Mutating a nanobody against a Dictyostelium stress-response A/B barrel protein

The surface this nanobody covers on its target, a stress-response A/B barrel domain-containing protein from Dictyostelium, is mostly helical, with a loop and a little strand alongside. One part is acidic, where the loop runs into a helix, and another mixes aromatic side chains with lysines. The structures here are predicted, and every verdict on binding is computed from their interfaces rather than measured.

Target sequence: MEESSNKSLEHIVFFMLKPFENDEMETIKKIIYEISLINGVVYCFFEKNLSERSKGYNYFLRIGLESENDLLVYQTHNSHTKLKKFLKNYEIDILILDFYIPKIYKHHPSTQNSKINKLVL

Starting nanobody: QVQLVESGGGLVQAGGSLRLSCAASGSDISKHRMGWYRQAPGKQRELVAAIYANDLTIYADSVKGRFTISRDNAKNTVYLQMNSLKPGDTAVYYCNLKETTRDSIKDYWGQGTQVTVSS

Structure prediction before any mutation:
């Protein structure tokens, strides 16, 4: 089957986090940058959830991956372990989504996402 | 009622070492984030090192490999071991205790201890 060669993997974690300040955000940003440099990571974002319908999940991590094997590489990487250990000091709850998308949207989600987002909403 | 008292500052030549101590009362440091910050004249206060309840440590890039944060929970005291000191490390060093709950953050600060590194 061709599915792995024709699709990329999205890994999203929704966080319910205790409050934190600028120092903590700067630490997170540095780790996110390190994660973005891992082979097979196309993009990595840690951002505030802007929705009023968040059910208390106030932040999210979104990682675009070239393939399913790259999720394993990410999950065993020191930068992932550091981020996980850091966020455990603030974590109330998490929800994880893993799913495939067609590779035709590869490399730059922002240039294609506005058109696709309208269709999905 | 939370009090933080820093000690161990002083004058030292470049390349030397100092160990700062921060004795805490009114709060159990083992349950909270402890941090060391510094402020040089004319500059903003900056994070130097932090230690979390789960023992994760975080360092500013400028001090990695030279400074070590640690704690002794039995003495309710946090330490900053400063090695290979440089004139650029000259500052007032402040101890910080950050209590974080589901809804709020409370920061507590010591009065500071001066570290001066001569060339």
């Amino acid at each position: 089957m061709e599915e792995s060669s024709n699709k990329s993997l999205e890994h999203i974690v929704f966080f319910m986090l205790k409050p934190f300040e600028n120092d903590e955000m700067e630490t997170i940003k540095k780790i996110i940058y390190e994660i973005s440099l891992i082979n097979g990571v196309v993009y990595c974002f840690f951002e505030k959830n802007l929705s009023e319908r968040s059910k208390g999940y106030n932040y999210f991590l979104r990682i675009g991956l070239e393939s399913e094997n790259d999720l394993l590489v990410y999950q065993t990487h020191n930068s992932h372990t550091k981020l996980k250990k850091f966020l455990k000091n603030y974590e109330i709850d998490i929800l994880i989504l893993d799913f495939y998308i067609p590779k035709i949207y590869k490399h730059h989600p922002s240039t294609q996402n506005s058109k696709i987002n309208k269709l999905v909403l | 009622q939370v009090q933080l008292v820093e000690s161990g500052g002083g004058l030292v030549q470049a390349g030397g070492s100092l160990r700062l101590s921060c004795a805490a009362s009114g709060s159990d440091i083992s349950k909270h984030r402890m941090g060391w910050y510094r402020q040089a004249p004319g500059k903003q206060r900056e994070l130097v090192a932090a230690i979390y309840a789960n023992d994760l440590t975080i360092y500013a890039d400028s001090v990695k490999g030279r400074f070590t944060i640690s704690r002794d929970n039995a003495k309710n005291t946090v330490y900053l071991q400063m090695n290979s000191l440089k004139p650029g490390d000259t500052a007032v060093y402040y101890c910080n205790l950050k209590e974080t709950t589901r809804d709020s953050i409370k920061d507590y600060w010591g009065q500071g201890t001066q570290v001066t590194v001569s060339s």

Numbering runs sequentially along each chain and follows no antibody scheme. In the starting model, the binder's CDR2 puts Tyr52, Asn54 and Leu56 against a target patch made of Lys85, Phe86, Asn89 and Tyr90. CDR3 lies along the target loop from Lys18 to Glu21 and reaches target Ile92. Binder Arg33 and Lys98 form salt bridges with target Glu24, and Lys98 also pairs with target Glu21. From the framework, Tyr37 and Leu47 meet target Asp23, and Asp61 pairs with target Lys30.

Each design is made from, and compared with, the best one so far, which I call the reference.

1. Our model suggests that mutating isoleucine 105 to methionine hinders recognition of the target. In CDR3, Ile105 rests against target Pro19, Phe20 and Glu21, while methionine keeps the last two and loses the proline. Both side chains are hydrophobic, so the compact, branched shape of isoleucine may be what suits this loop. The starting design remains the reference.

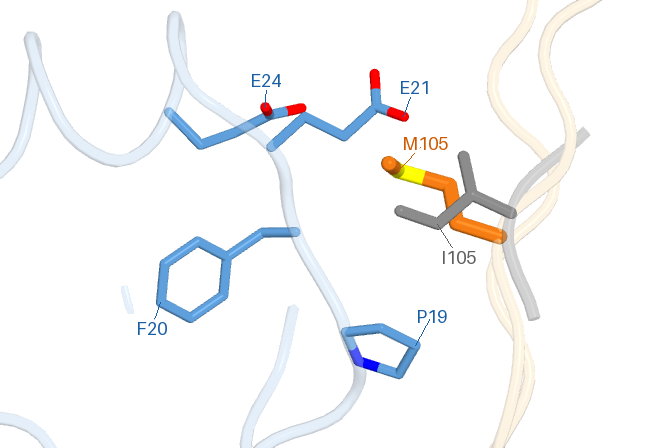
Isoleucine 105 to methionine, with the old side chain in gray, the new one in orange, and target Pro19, Phe20, Glu21 and Glu24 in blue. The close-ups each come from a single predicted structure, whose polar contacts are dashed; the text goes by what most predictions agree on, which may be fewer bonds.

2. Checked in silico, threonine 101 to leucine looks like a major downgrade. This CDR3 threonine only grazes target Lys18 and Pro19, yet with leucine the nanobody can no longer be placed on the target with confidence. That leaves no new contacts to interpret, though a larger, greasier residue might disturb the shape of CDR3. Threonine stays.

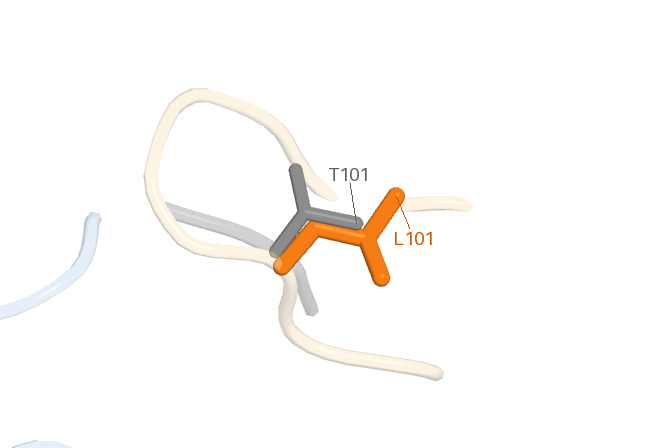
Threonine 101 to leucine, with no target residue near enough to be drawn.

3. Flagging aspartate 107 to lysine: predicted to bind more tightly than the reference. The CDR3 aspartate holds a negative charge close to target Glu21, whereas lysine lies against that glutamate and forms a salt bridge with it. Turning a repulsion into an attraction is the likely source of the gain. This design becomes the reference.

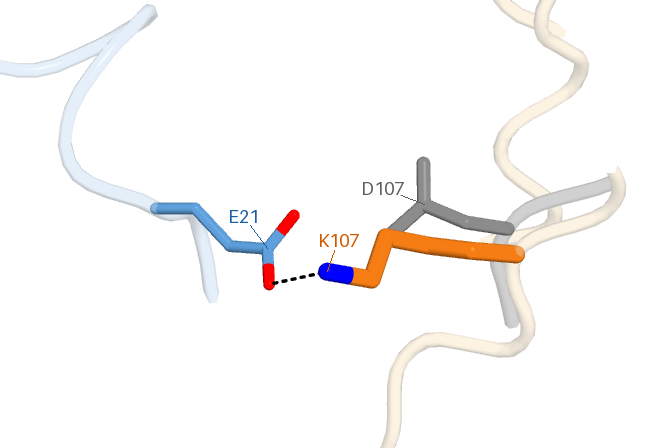
Aspartate 107 to lysine, beside target Glu21.

4. The model suggests that aspartate 103 to tyrosine makes little difference to recognition. Either residue at this CDR3 position only brushes target Pro19, so the ring apparently finds nothing to bury itself against. Elsewhere, a salt bridge that the reference makes between binder Arg33 and target Asp23 disappears at no evident net cost. The mutation is not kept.

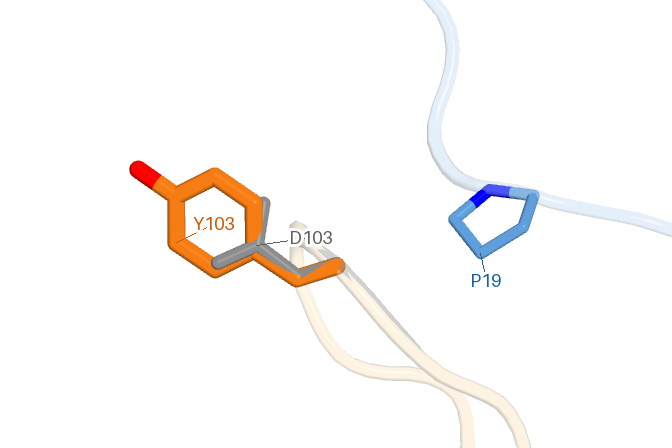
Aspartate 103 to tyrosine, near target Pro19.

5. Run in silico, isoleucine 105 to lysine looks like a downgrade. Lysine still touches target Pro19 and Glu21, adds a salt bridge to that glutamate, and trades packing against target Phe20 for a hydrogen bond to its backbone. Binder Thr100 likewise swaps packing on target Pro19 for a backbone hydrogen bond, and binder Ile58 leaves target Phe86. The new polar contacts probably fail to repay the loss of isoleucine's nonpolar fit, so Ile105 stays.

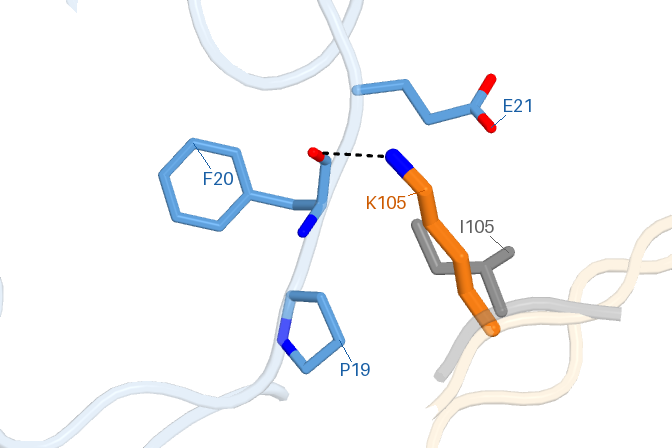
Isoleucine 105 to lysine, with target Pro19, Phe20 and Glu21.

6. Flagging tyrosine 52 to phenylalanine: predicted to be about level with the reference. Both rings sit in CDR2 against target Phe86, Asn89 and Tyr90, although binder Ile58 loses its contact with target Phe86 in the mutant. The tyrosine hydroxyl seems to contribute little in this setting. The reference is unchanged.

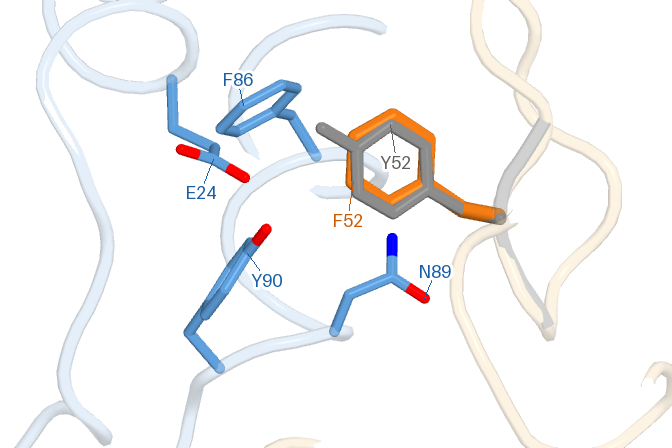
Tyrosine 52 to phenylalanine, among target Glu24, Phe86, Asn89 and Tyr90.

7. Our model suggests that serine 104 to arginine leaves recognition much as it is. Serine at this CDR3 position hardly reaches target Pro19, and arginine does no more. A positive charge might seem a natural match for the acidic part of the target, but this one finds no partner. Serine is retained.

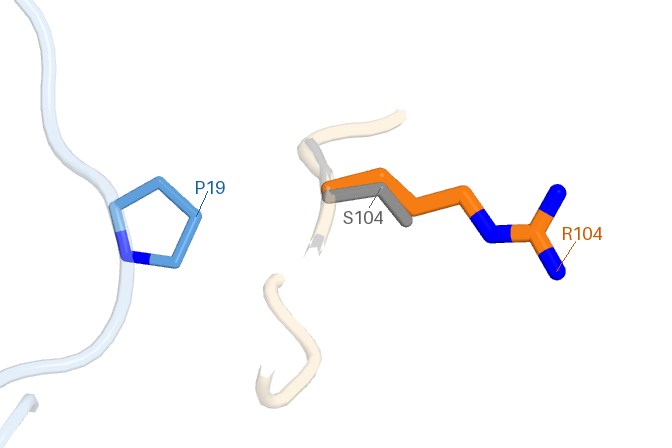
Serine 104 to arginine, near target Pro19.

8. Checked computationally, serine 104 to asparagine looks like a wash. The amide could donate or accept hydrogen bonds, yet it makes only the same glancing contact with target Pro19. Together with the arginine result, this suggests a position on the fringe of the interface. The reference stands.

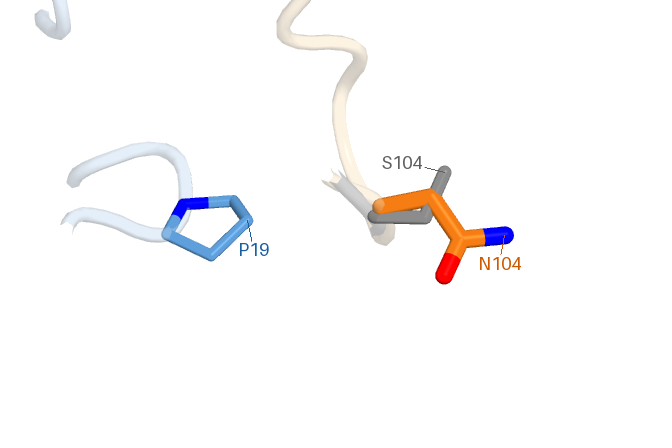
Serine 104 to asparagine, shown with target Pro19.

9. Flagging asparagine 54 to alanine: predicted to bind far more loosely than the reference. In CDR2, Asn54 lies against target Lys85 and hydrogen bonds to its backbone and to target Asn89, while alanine scarcely touches the lysine. Binder Tyr37, Ile58 and Asp61 also lose interactions with target Asp23, Phe86 and Lys30 respectively, although binder Tyr52 gains packing and a hydrogen bond with target Glu24. Such scattered changes suggest that the amide helps seat the whole nanobody. Asn54 stays.

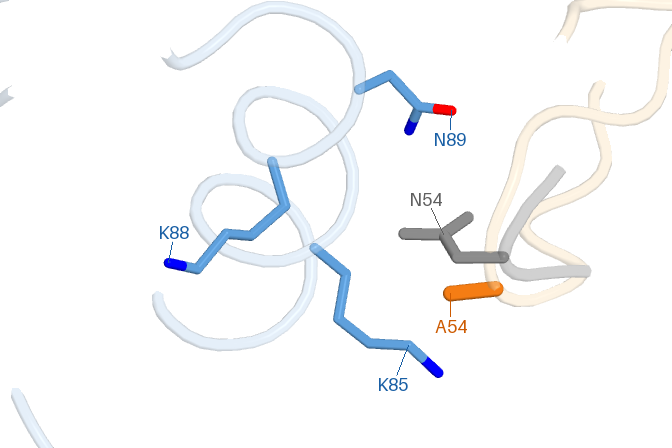
Asparagine 54 to alanine, with target Lys85, Lys88 and Asn89.

10. According to the model, aspartate 103 to serine has no real effect on recognition. Serine skims target Pro19 just as aspartate does. Acidic, aromatic and small polar side chains all fare alike here, so this part of CDR3 probably contributes little directly. The mutation is set aside.

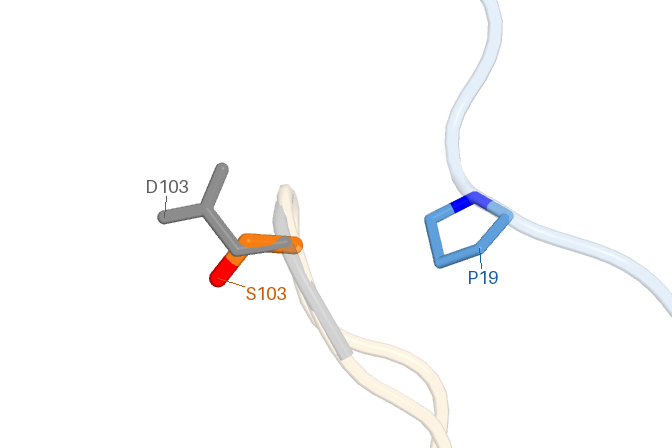
Aspartate 103 to serine, near target Pro19.

11. Tested in silico, arginine 102 to isoleucine looks like a step down. Both CDR3 side chains pack against target Ile92, so the contacts do not explain the difference. Arginine's reach or charge may matter, and a hydrophobic neighbor is evidently no guarantee that a hydrophobic replacement will help. Arg102 is kept.

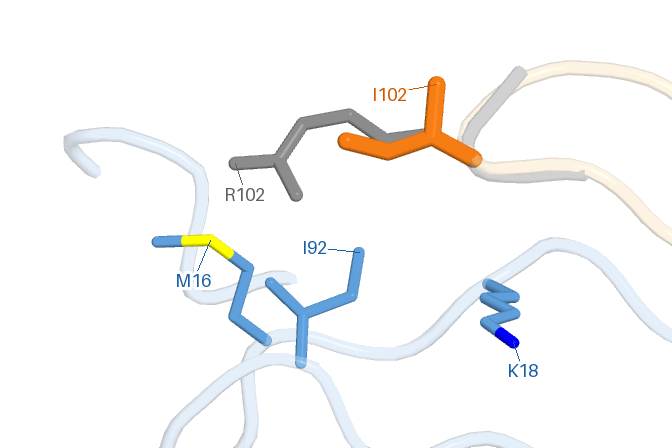
Arginine 102 to isoleucine, with target Met16, Lys18 and Ile92.

12. Flagging tyrosine 52 to asparagine: expected to be much looser than the reference. Tyrosine spans target Phe86, Asn89 and Tyr90, whereas the mutant gives no reliable model of the complex. Asparagine may be too short to fill that space, but without a trustworthy structure this is a guess. The reference does not change.

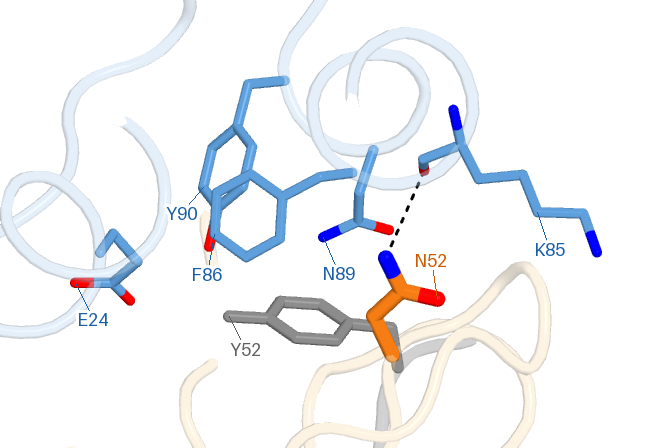
Tyrosine 52 to asparagine, with target Glu24, Lys85, Phe86, Asn89 and Tyr90.

13. Our model suggests that threonine 101 to serine barely alters recognition. Serine keeps the hydroxyl and the same faint contact with target Lys18 and Pro19. Set beside the leucine result, this hints that the position needs to be small or polar, while threonine's methyl group is dispensable. The reference keeps threonine.

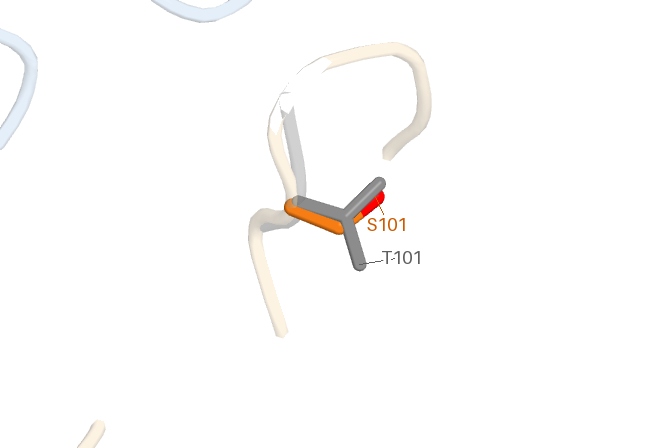
Threonine 101 to serine, with no target residue close enough to appear.

14. Checked in silico, leucine 56 to phenylalanine looks like an upgrade. In CDR2, leucine touches target Lys85 and Phe86, and the ring keeps both while extending to target Thr27 and Lys82. Binder Ile58 gives up target Thr27 and Phe86, but binder Tyr52 gains packing and a hydrogen bond with target Glu24, and binder Asn54 adds a backbone hydrogen bond to target Asn89. The broader nonpolar face probably covers this helical surface better. This design, carrying Phe56 and Lys107, is the new reference.

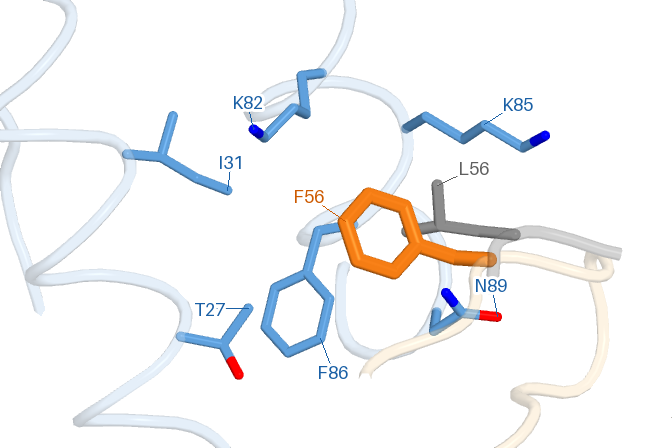
Leucine 56 to phenylalanine, among target Thr27, Ile31, Lys82, Lys85, Phe86 and Asn89.

15. Flagging phenylalanine 56 to histidine: computed to bind far more weakly than the reference. Histidine holds on to target Thr27 and Phe86 but loses target Lys82 and Lys85. Lysines offer long hydrocarbon stems for packing, and a smaller, more polar ring is presumably a poor match for them. Phe56 stays.

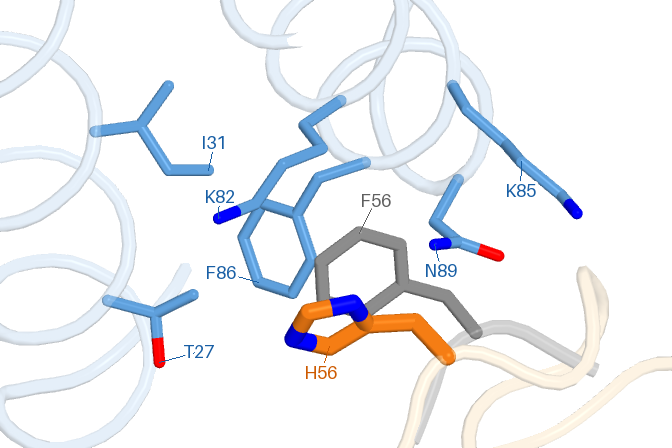
Phenylalanine 56 to histidine, among target Thr27, Ile31, Lys82, Lys85, Phe86 and Asn89.

16. The model suggests that tyrosine 52 to glutamate enhances recognition of the target. Glutamate keeps the packing against target Phe86, Asn89 and Tyr90, drops tyrosine's contacts with target Glu24, and gains a hydrogen bond to target Tyr90. Binder Arg33 now leans on target Glu24 and loses its salt bridge to target Asp23, while binder Thr100 leaves target Tyr90. Being longer than asparagine, glutamate may preserve the packing while bringing an acceptor within reach of the target tyrosine. It is carried forward.

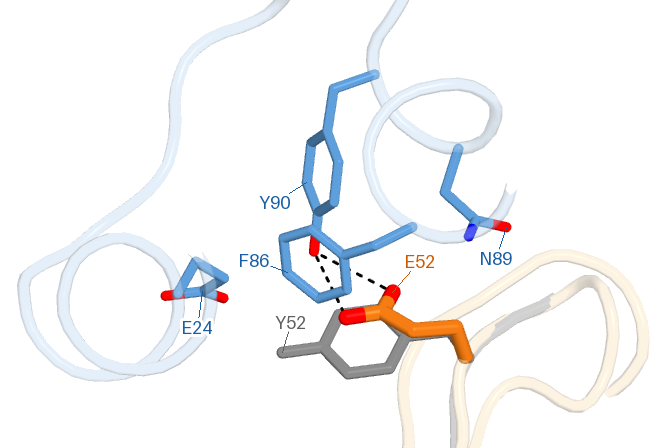
Tyrosine 52 to glutamate, with target Glu24, Phe86, Asn89 and Tyr90.

The best design overall is number 16, which combines tyrosine 52 to glutamate, leucine 56 to phenylalanine and aspartate 107 to lysine. It is predicted to bind far better than the starting nanobody, and its interface is modelled with confidence.

Final nanobody: QVQLVESGGGLVQAGGSLRLSCAASGSDISKHRMGWYRQAPGKQRELVAAIEANDFTIYADSVKGRFTISRDNAKNTVYLQMNSLKPGDTAVYYCNLKETTRDSIKKYWGQGTQVTVSS

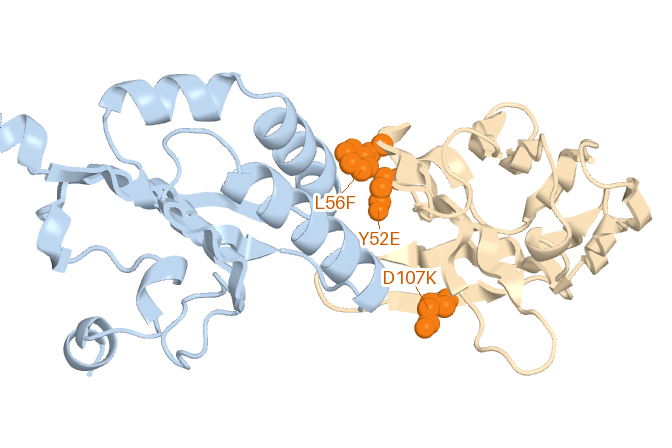
The whole final complex, with the target in pale blue, the binder in pale orange and the side chains that differ from the start as orange spheres.

So what does this target want? On its aromatic and lysine-rich patch, the predictions favor a closely fitted CDR2. That means a large nonpolar ring at binder position 56, a hydrogen-bonding asparagine at 54, and a side chain at 52 that can reach target Phe86, Asn89 and Tyr90. Tyrosine and phenylalanine both serve at 52, but glutamate, with its hydrogen bond to target Tyr90, does best of those tried.

On the acidic side, the predictions favor positive charges that have a direct partner, as binder Lys107 has in target Glu21. They also prefer isoleucine at binder position 105, against the target loop, and arginine at 102. Binder Arg33, Tyr37, Leu47, Asp61, Lys98 and Thr100 all contact the target in the final model, but none is mutated here, so their individual worth is untested.

The predictions argue most strongly against alanine at binder position 54, asparagine at 52, histidine at 56 and leucine at 101, where a small polar residue is the safer choice. They also disfavor long, flexible side chains at 105 and an acid at 107. Binder positions 103 and 104 accept every replacement tried and gain nothing from any of them.